Designing a nanobody against a DUF4242 domain protein

The surface this nanobody covers combines hydrophobic strand residues, a neighbouring helix and loop, and a rim of polar and charged side chains. It belongs to a DUF4242 domain-containing protein from Polyangiaceae. Every structure and outcome here comes from a model's prediction, and none from an experiment.

Target sequence: MHIAFVVHVVKGLDPEELLSDETKRETQAVLMSMEDAAKMGFSASGVQVKPGQEACLIVVAKRDAPWIARALEQHDKVAGFQQVDVNIG

Starting nanobody: QLQLQESGPGLVKPSETLSLTCTVSGGSGSSAFLLLSWIRQPPGKGLEWIGHIFLPVNTDYNPSLENRVTISVDTSKNQFSLKLSSVTAADTAVYYCARGNSLSGGRLYYDYRGQGTLVTVSS

Structure prediction before any mutation:
Amino acid sequence: MHIAFVVHVVKGLDPEELLSDETKRETQAVLMSMEDAAKMGFSASGVQVKPGQEACLIVVAKRDAPWIARALEQHDKVAGFQQVDVNIG
Amino acid sequence: QLQLQESGPGLVKPSETLSLTCTVSGGSGSSAFLLLSWIRQPPGKGLEWIGHIFLPVNTDYNPSLENRVTISVDTSKNQFSLKLSSVTAADTAVYYCARGNSLSGGRLYYDYRGQGTLVTVSS
């Protein structure tokens, strides 16, 4: 079972900077820009991006979601995030 | 640590089907399969994306290969597979399986890649 986070960040942030190398290795999270996610067929309705910000996608196992949420809450370049359902198909 | 290992025949006759398996080990279960790609490098050329599975969404292929390629995954066996039919000498390359996204070229990141396996198409 997996969940997704839509993360609002300052413009120009590389999605790979959202999580430490250790966190990425331990969770096997997939990170990408929302633009790339859309090209891969991902959609999440209701996501609105403020001027000067961009959105990124993190997909992770449900068991790891609390750890990801804590990391995002402490990240000084994260303006906010929301958990969304992963749509298949 | 997540490890990817390609296996399959190194020599394939023209017109036959190239079949490779990537064994995924050392990862955190099904998360290793969230985004897996097949890529290849023909001799003396750059990397060419063959296709990927983004497990929550779909499988997608390079348009130039899509009529000959099938990619599949079996998470219960930790296997990620490629079949490329009707091969010619142009399909001779080093084939890699990789974890991560290569769809947008140099923007994408492969966080894990196998060592590669050479497949030669020859009579």

Numbering is sequential along each chain, with no antibody scheme. At the start, the binder's CDR1 loop lies against target H2, Q28, V30, M40 and V59, CDR2 covers target M32 and M40 to F42, and CDR3 reaches target D14, E16, Q28 and M40. All replacements are in the binder, and each variant is compared with its parent, the best design so far.

D60N/L103V: keep or toss, as far as binding goes?

Prediction: Keep; modelled binding improves greatly, and this variant becomes the parent. In CDR3, L103 rests against target M40. V103 retains that contact, adds target M32 and D36, and forms a backbone-to-backbone hydrogen bond with target L31. Valine favours extended backbones, which may suit pairing with this strand. In CDR2, D60 has no steady contact and N60 only grazes target M40. The contacts point toward the valine, but neither replacement is tested alone.

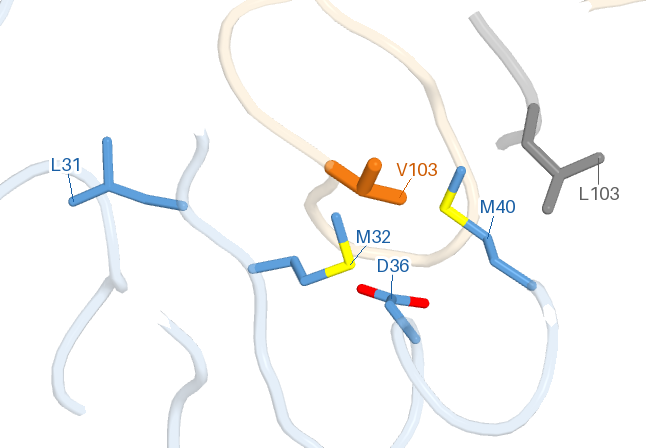
L103V with target L31, M32, D36 and M40, showing the old side chain in gray, the new one in orange and target residues in blue. In every panel, a dashed line is a polar contact in that particular model; the text follows the consensus of the predictions, so the two can differ.

Is this binder improved by V103K?

Prediction: It appears not; computed binding is much worse. The lysine merely brushes target D14, E16 and D36, giving up the valine's packing on target M32 and M40. Binder positions 101 and 103 both lose their backbone pairing with target L31. Nearby acidic residues apparently cannot repay the loss of that close fit.

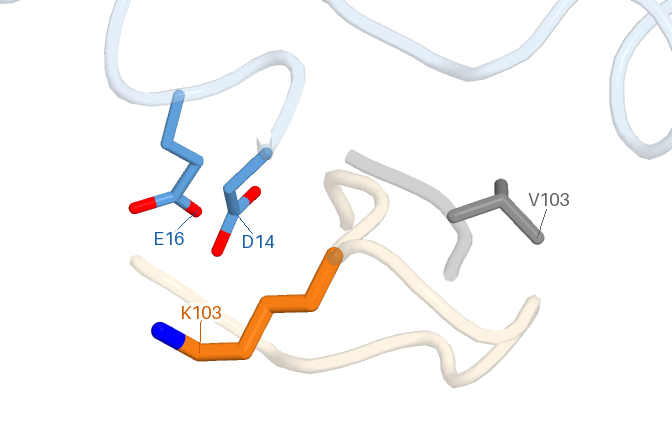
V103K with target D14 and E16.

What does L34K do to complex formation with the target?

Prediction: Complex formation is predicted to be strongly disfavoured. In the parent, L34 of CDR1 sits against target H2, V30 and V59. The variant cannot be placed reliably, so its contacts are unknown, but burying a charge against two valines is likely to be costly.

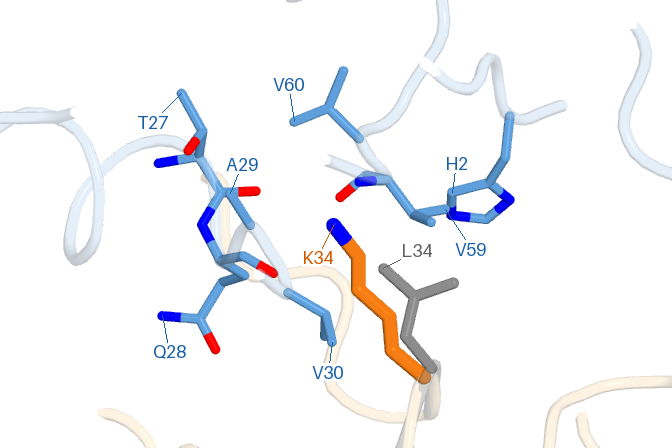
L34K with target residues including H2, V30 and V59.

Would the S31Y variant be a stronger or a weaker candidate for binding?

Prediction: Much weaker, by the model's estimate. S31 in CDR1 hydrogen-bonds to target H2. No trustworthy arrangement emerges with tyrosine, whose ring may be too bulky for the site and would hold its hydroxyl much farther from the backbone.

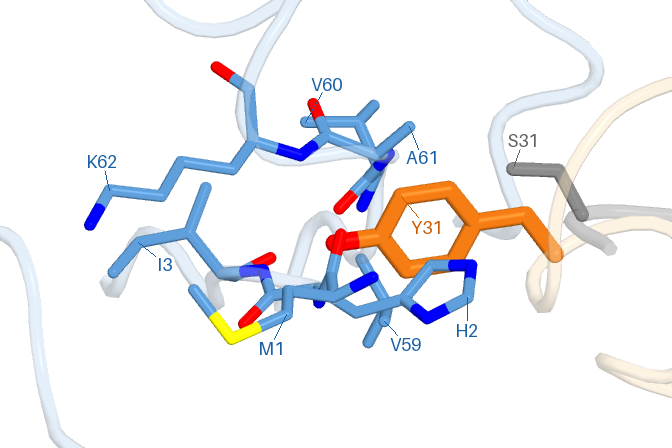
S31Y with target residues including H2, V59 and A61.

Does N101A leave the binder's affinity intact?

Prediction: Yes, predicted affinity is about the same, and the parent keeps N101. Both asparagine and alanine at this CDR3 position hydrogen-bond to target L31. The bond joins main-chain atoms on both sides, which probably explains why the amide side chain is dispensable.

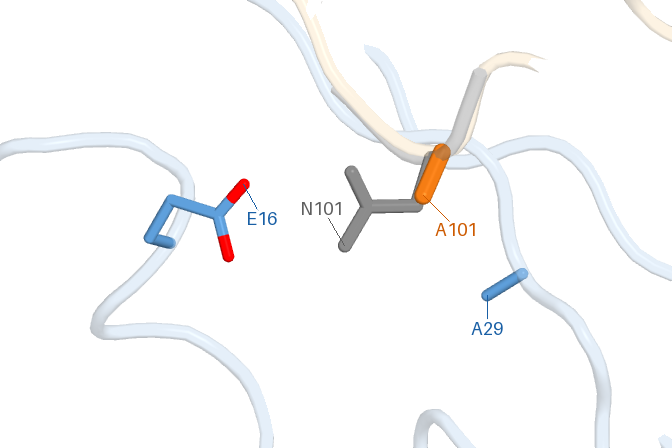
N101A with target E16 and A29.

How is binding affected by N58V?

Prediction: Very negatively, in the model. N58 in CDR2 has no lasting contact with the target, and the variant has no dependable bound structure, so contacts do not explain the result. The asparagine may help shape its loop.

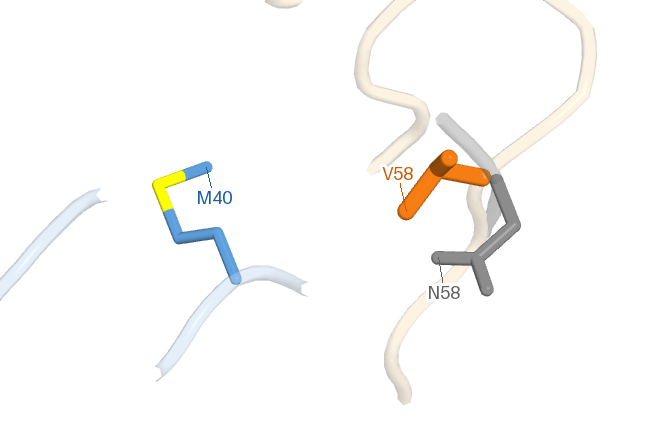
N58V with target M40.

S31F/N101I: keep or toss?

Prediction: Toss; expected binding falls sharply. In the parent, binder S31 bonds to target H2 and binder N101 to target L31, while the variant's placement is uncertain. Phenylalanine cannot supply serine's hydrogen bond and is nearly as bulky as tyrosine, though the isoleucine may share the blame.

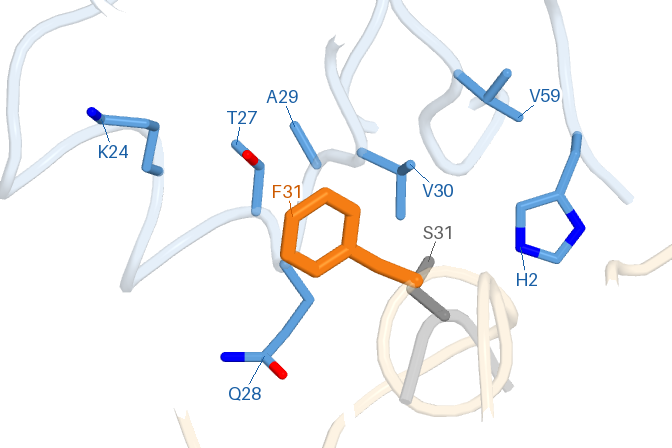
S31F with target residues including H2, T27 and Q28.

Does G105R improve this binder?

Prediction: It appears so; modelled binding improves, and R105 joins the parent. Glycine and arginine at this CDR3 position both bond to target D36 through their backbone. Elsewhere, binder N101 gains a hydrogen bond to target E16, while binder S28 loses its bond to target R63 and binder V103 leaves target M40. A positive charge may suit this acidic neighbourhood, although R105 shows no salt bridge.

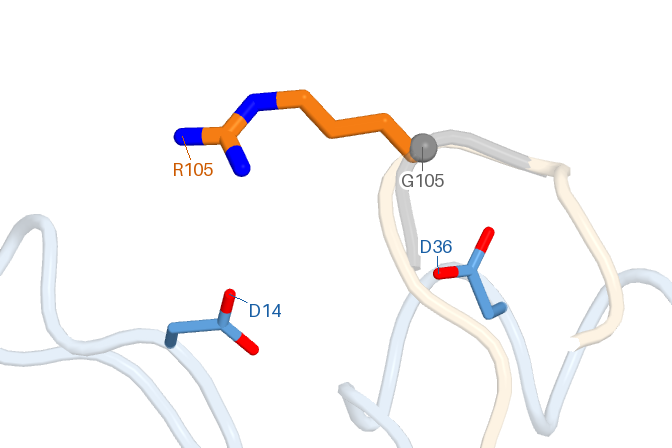
G105R with target D14 and D36.

What outcome does S31R have for complex formation?

Prediction: Complex formation is expected to be heavily disfavoured. The arginine trades serine's hydrogen bond to target H2 for packing on target Q28 and a salt bridge with target D64, but it also approaches the positive target R63. Binder P56 loses contact with target F42 and V59. Bulk and repulsion plausibly outweigh the new charge pair.

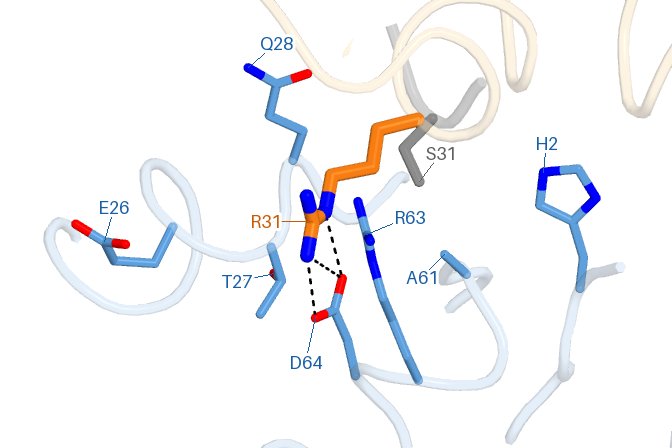
S31R with target residues including H2, Q28, R63 and D64.

Would S31Q make a stronger or a weaker candidate?

Prediction: Far weaker, the calculation suggests. Glutamine preserves the bond to target H2, adds bonds to the backbone of target T27, Q28 and A61, and lies against target Q28 and V60. Yet binder F54 and P56 both lose target V59, and P56 also loses target F42. Accommodating a longer side chain in CDR1 may unsettle the hydrophobic packing of CDR2.

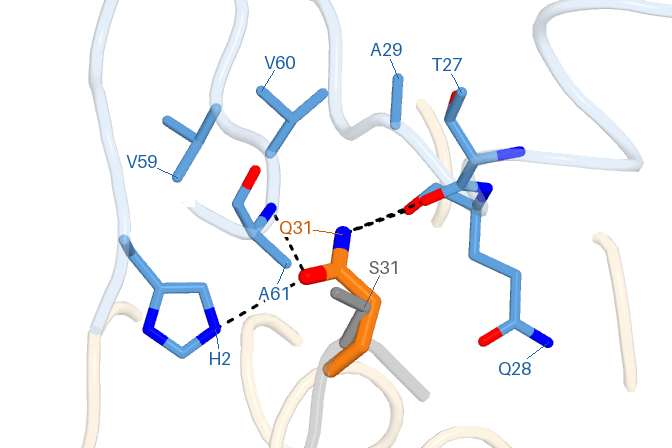
S31Q with target residues including H2, T27, Q28 and A61.

Does affinity survive S31N/F54I intact?

Prediction: No, computed affinity drops steeply. Asparagine keeps the bond to target H2 and adds one to the backbone of target T27. In CDR2, F54 spans target M32, M40 and V59, whereas isoleucine meets target M40 and F42. Losing the ring's reach is a plausible cause, but the two effects cannot be separated here.

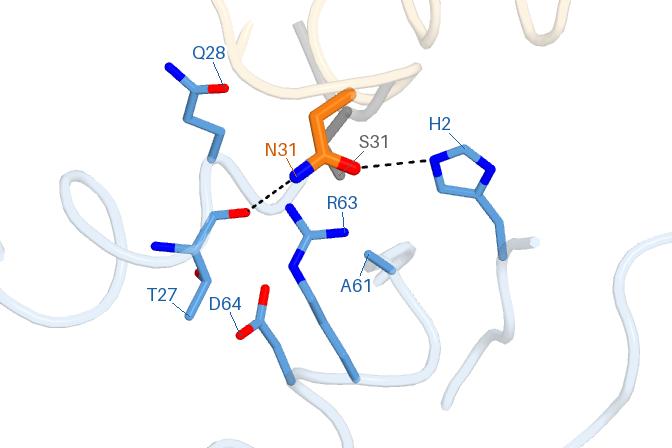
S31N with target residues including H2 and T27.

How does binding respond to F54L alone?

Prediction: Negatively, with a large predicted loss. Like isoleucine, leucine touches target M40 and F42 but abandons target M32 and V59. Nearby, binder P56 and V57 lose packing too. Hydrophobicity alone seems insufficient, and the flat phenyl ring probably fits better between the target's methionines and valine.

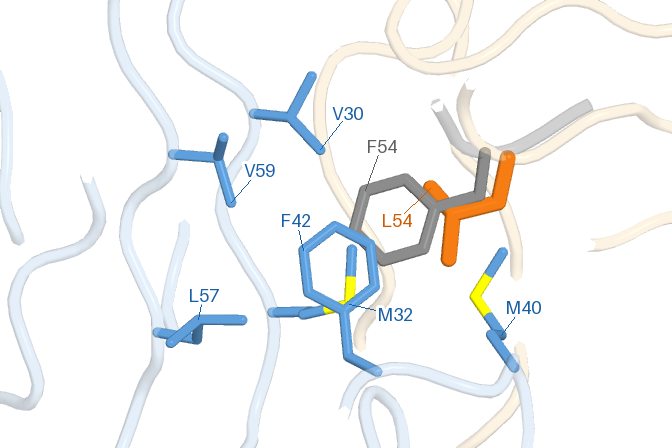
F54L with target residues including M32, M40, F42 and V59.

G100R: keep or toss, for binding?

Prediction: Toss; modelled binding is far worse. Both glycine and arginine at this CDR3 position only skim target V30, so direct contacts explain little. Binder P56 loses target F42 and V59, and binder V57 loses target G41, suggesting that the large charged side chain shifts the loops.

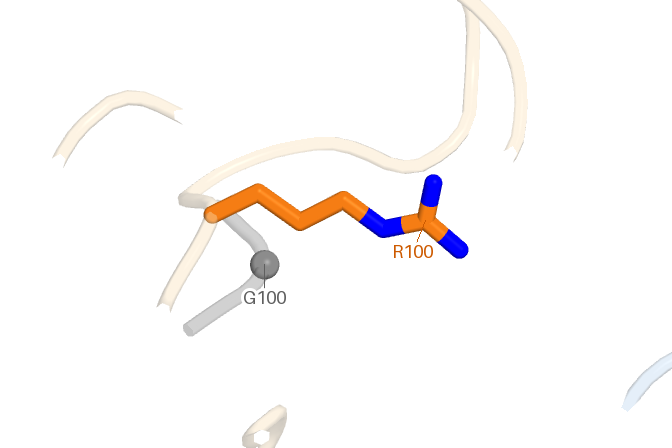
G100R, with no target residue near enough to be drawn.

Is the binder improved by V57L/V103K?

Prediction: It appears not; expected binding worsens greatly. In CDR2, V57 covers target G41 and F42, while leucine meets target I88 instead. Binder K103 forms a salt bridge with target D14 but lacks the valine's backbone bond to target L31 and its packing on target M32 and D36. V103K fares badly alone in an earlier parent, so the leucine's share is unclear.

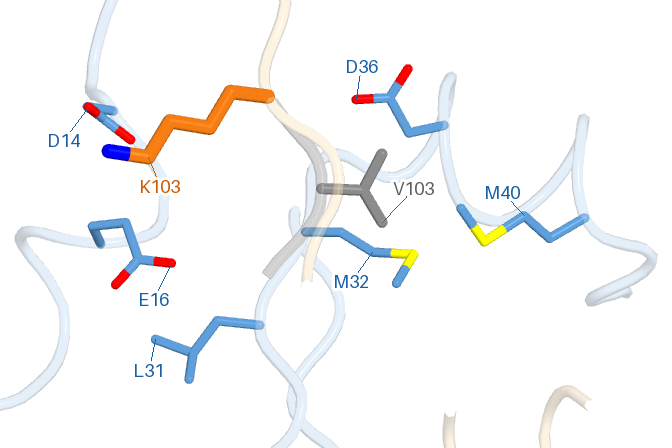
V103K with target residues including D14, L31, M32 and D36.

What happens to complex formation with G29D/G106Y?

Prediction: It is predicted to be strongly disfavoured. In CDR1, G29 hardly reaches target R63, and aspartate makes a salt bridge with it. In CDR3, G106 bonds through its backbone to target D36, whereas tyrosine holds no steady contact. Binder V103 also loses its pairing with target L31. The loop may need glycine's flexibility, though neither replacement is isolated.

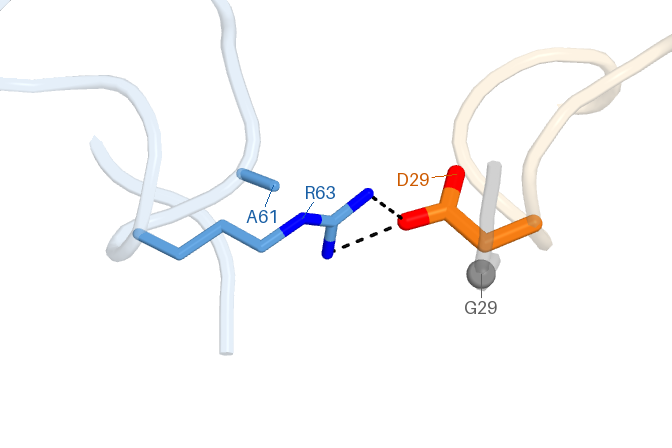
G29D with target A61 and R63.

Is the S31Y/F54W variant a stronger or a weaker candidate?

Prediction: Much weaker, as modelled. Tyrosine leans on target H2 and A61 without serine's hydrogen bond. Tryptophan retains target M32 and M40, and exchanges target V59 for V30 and L57. Binder L35 loses target V30, and binder P56 loses target F42 and V59. Because S31Y is already harmful alone, this says little about tryptophan itself.

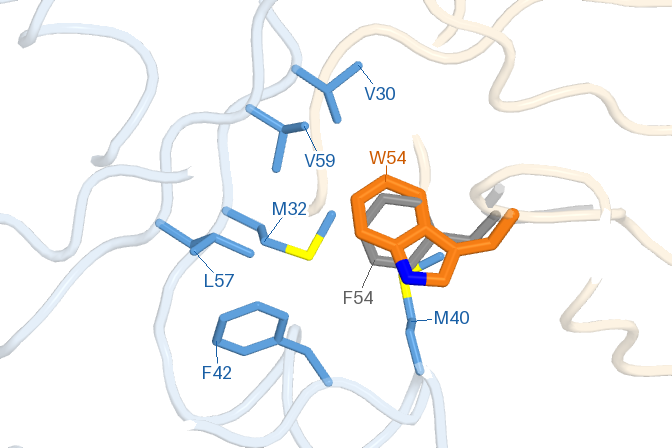
F54W with target residues including V30, M32, M40 and L57.

Does G100A leave affinity unchanged?

Prediction: No, predicted affinity actually increases, and A100 is carried forward. Alanine, like glycine, only grazes target V30. Binder S28 gains packing on target Q28 and binder L35 on target M40, while binder P56 loses target F42 and binder N101 its bond to target E16. These exchanges offer no clear explanation. A methyl group may steady the loop where arginine is too large.

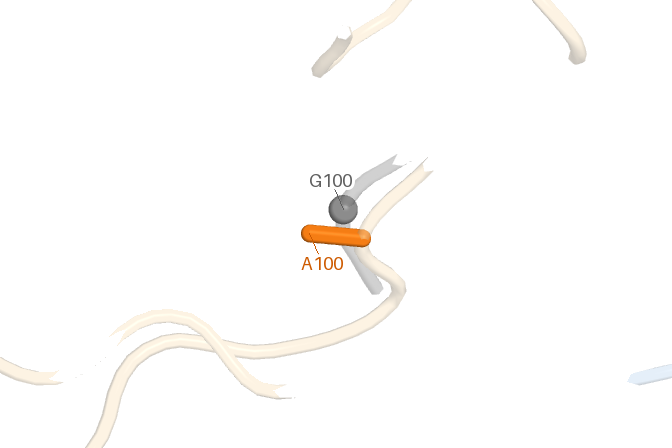
G100A, with no target residue close enough to appear.

The best design overall carries D60N/G100A/L103V/G105R. It is predicted to bind far better than the start, and its interface is modelled with confidence.

Final sequence: QLQLQESGPGLVKPSETLSLTCTVSGGSGSSAFLLLSWIRQPPGKGLEWIGHIFLPVNTNYNPSLENRVTISVDTSKNQFSLKLSSVTAADTAVYYCARANSVSRGRLYYDYRGQGTLVTVSS

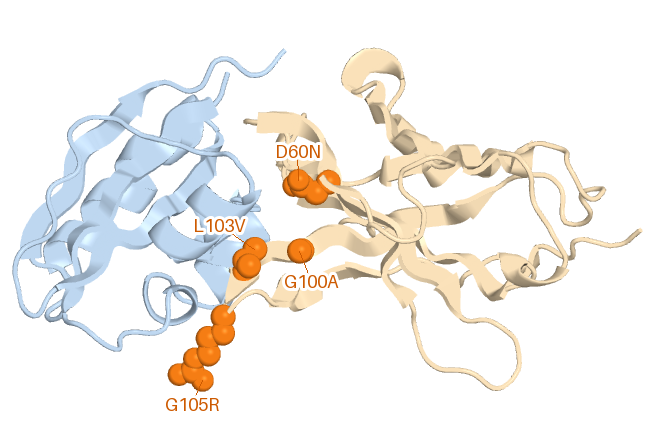
The whole final complex, with the target in pale blue, the binder in pale orange and side chains that differ from the start as orange spheres.

Against this target, the predictions favour a well-fitted hydrophobic centre. Binder L34, L35, F54, P56 and V57 together cover target V30, M32, M40, F42 and V59. Binder position 34 does better with leucine than with lysine, and position 54 with phenylalanine than with leucine. Beside them, binder position 31 favours a small serine that bonds to target H2, and every variant with something larger there fares much worse. Binder S28 and R99 hold the rim at target Q28.

In CDR3, the predictions favour backbone hydrogen bonds, from binder positions 101 and 103 to target L31 and from 105 and 106 to target D36. The preferred loop has alanine at 100, valine at 103, arginine at 105 and its original glycine at 106, while 101 tolerates alanine in the parent tested. The predictions argue against lysine at binder position 103, arginine at 100 and valine at 58, and against accepting a new salt bridge or extra hydrogen bonds at the expense of the central packing or the backbone pairing.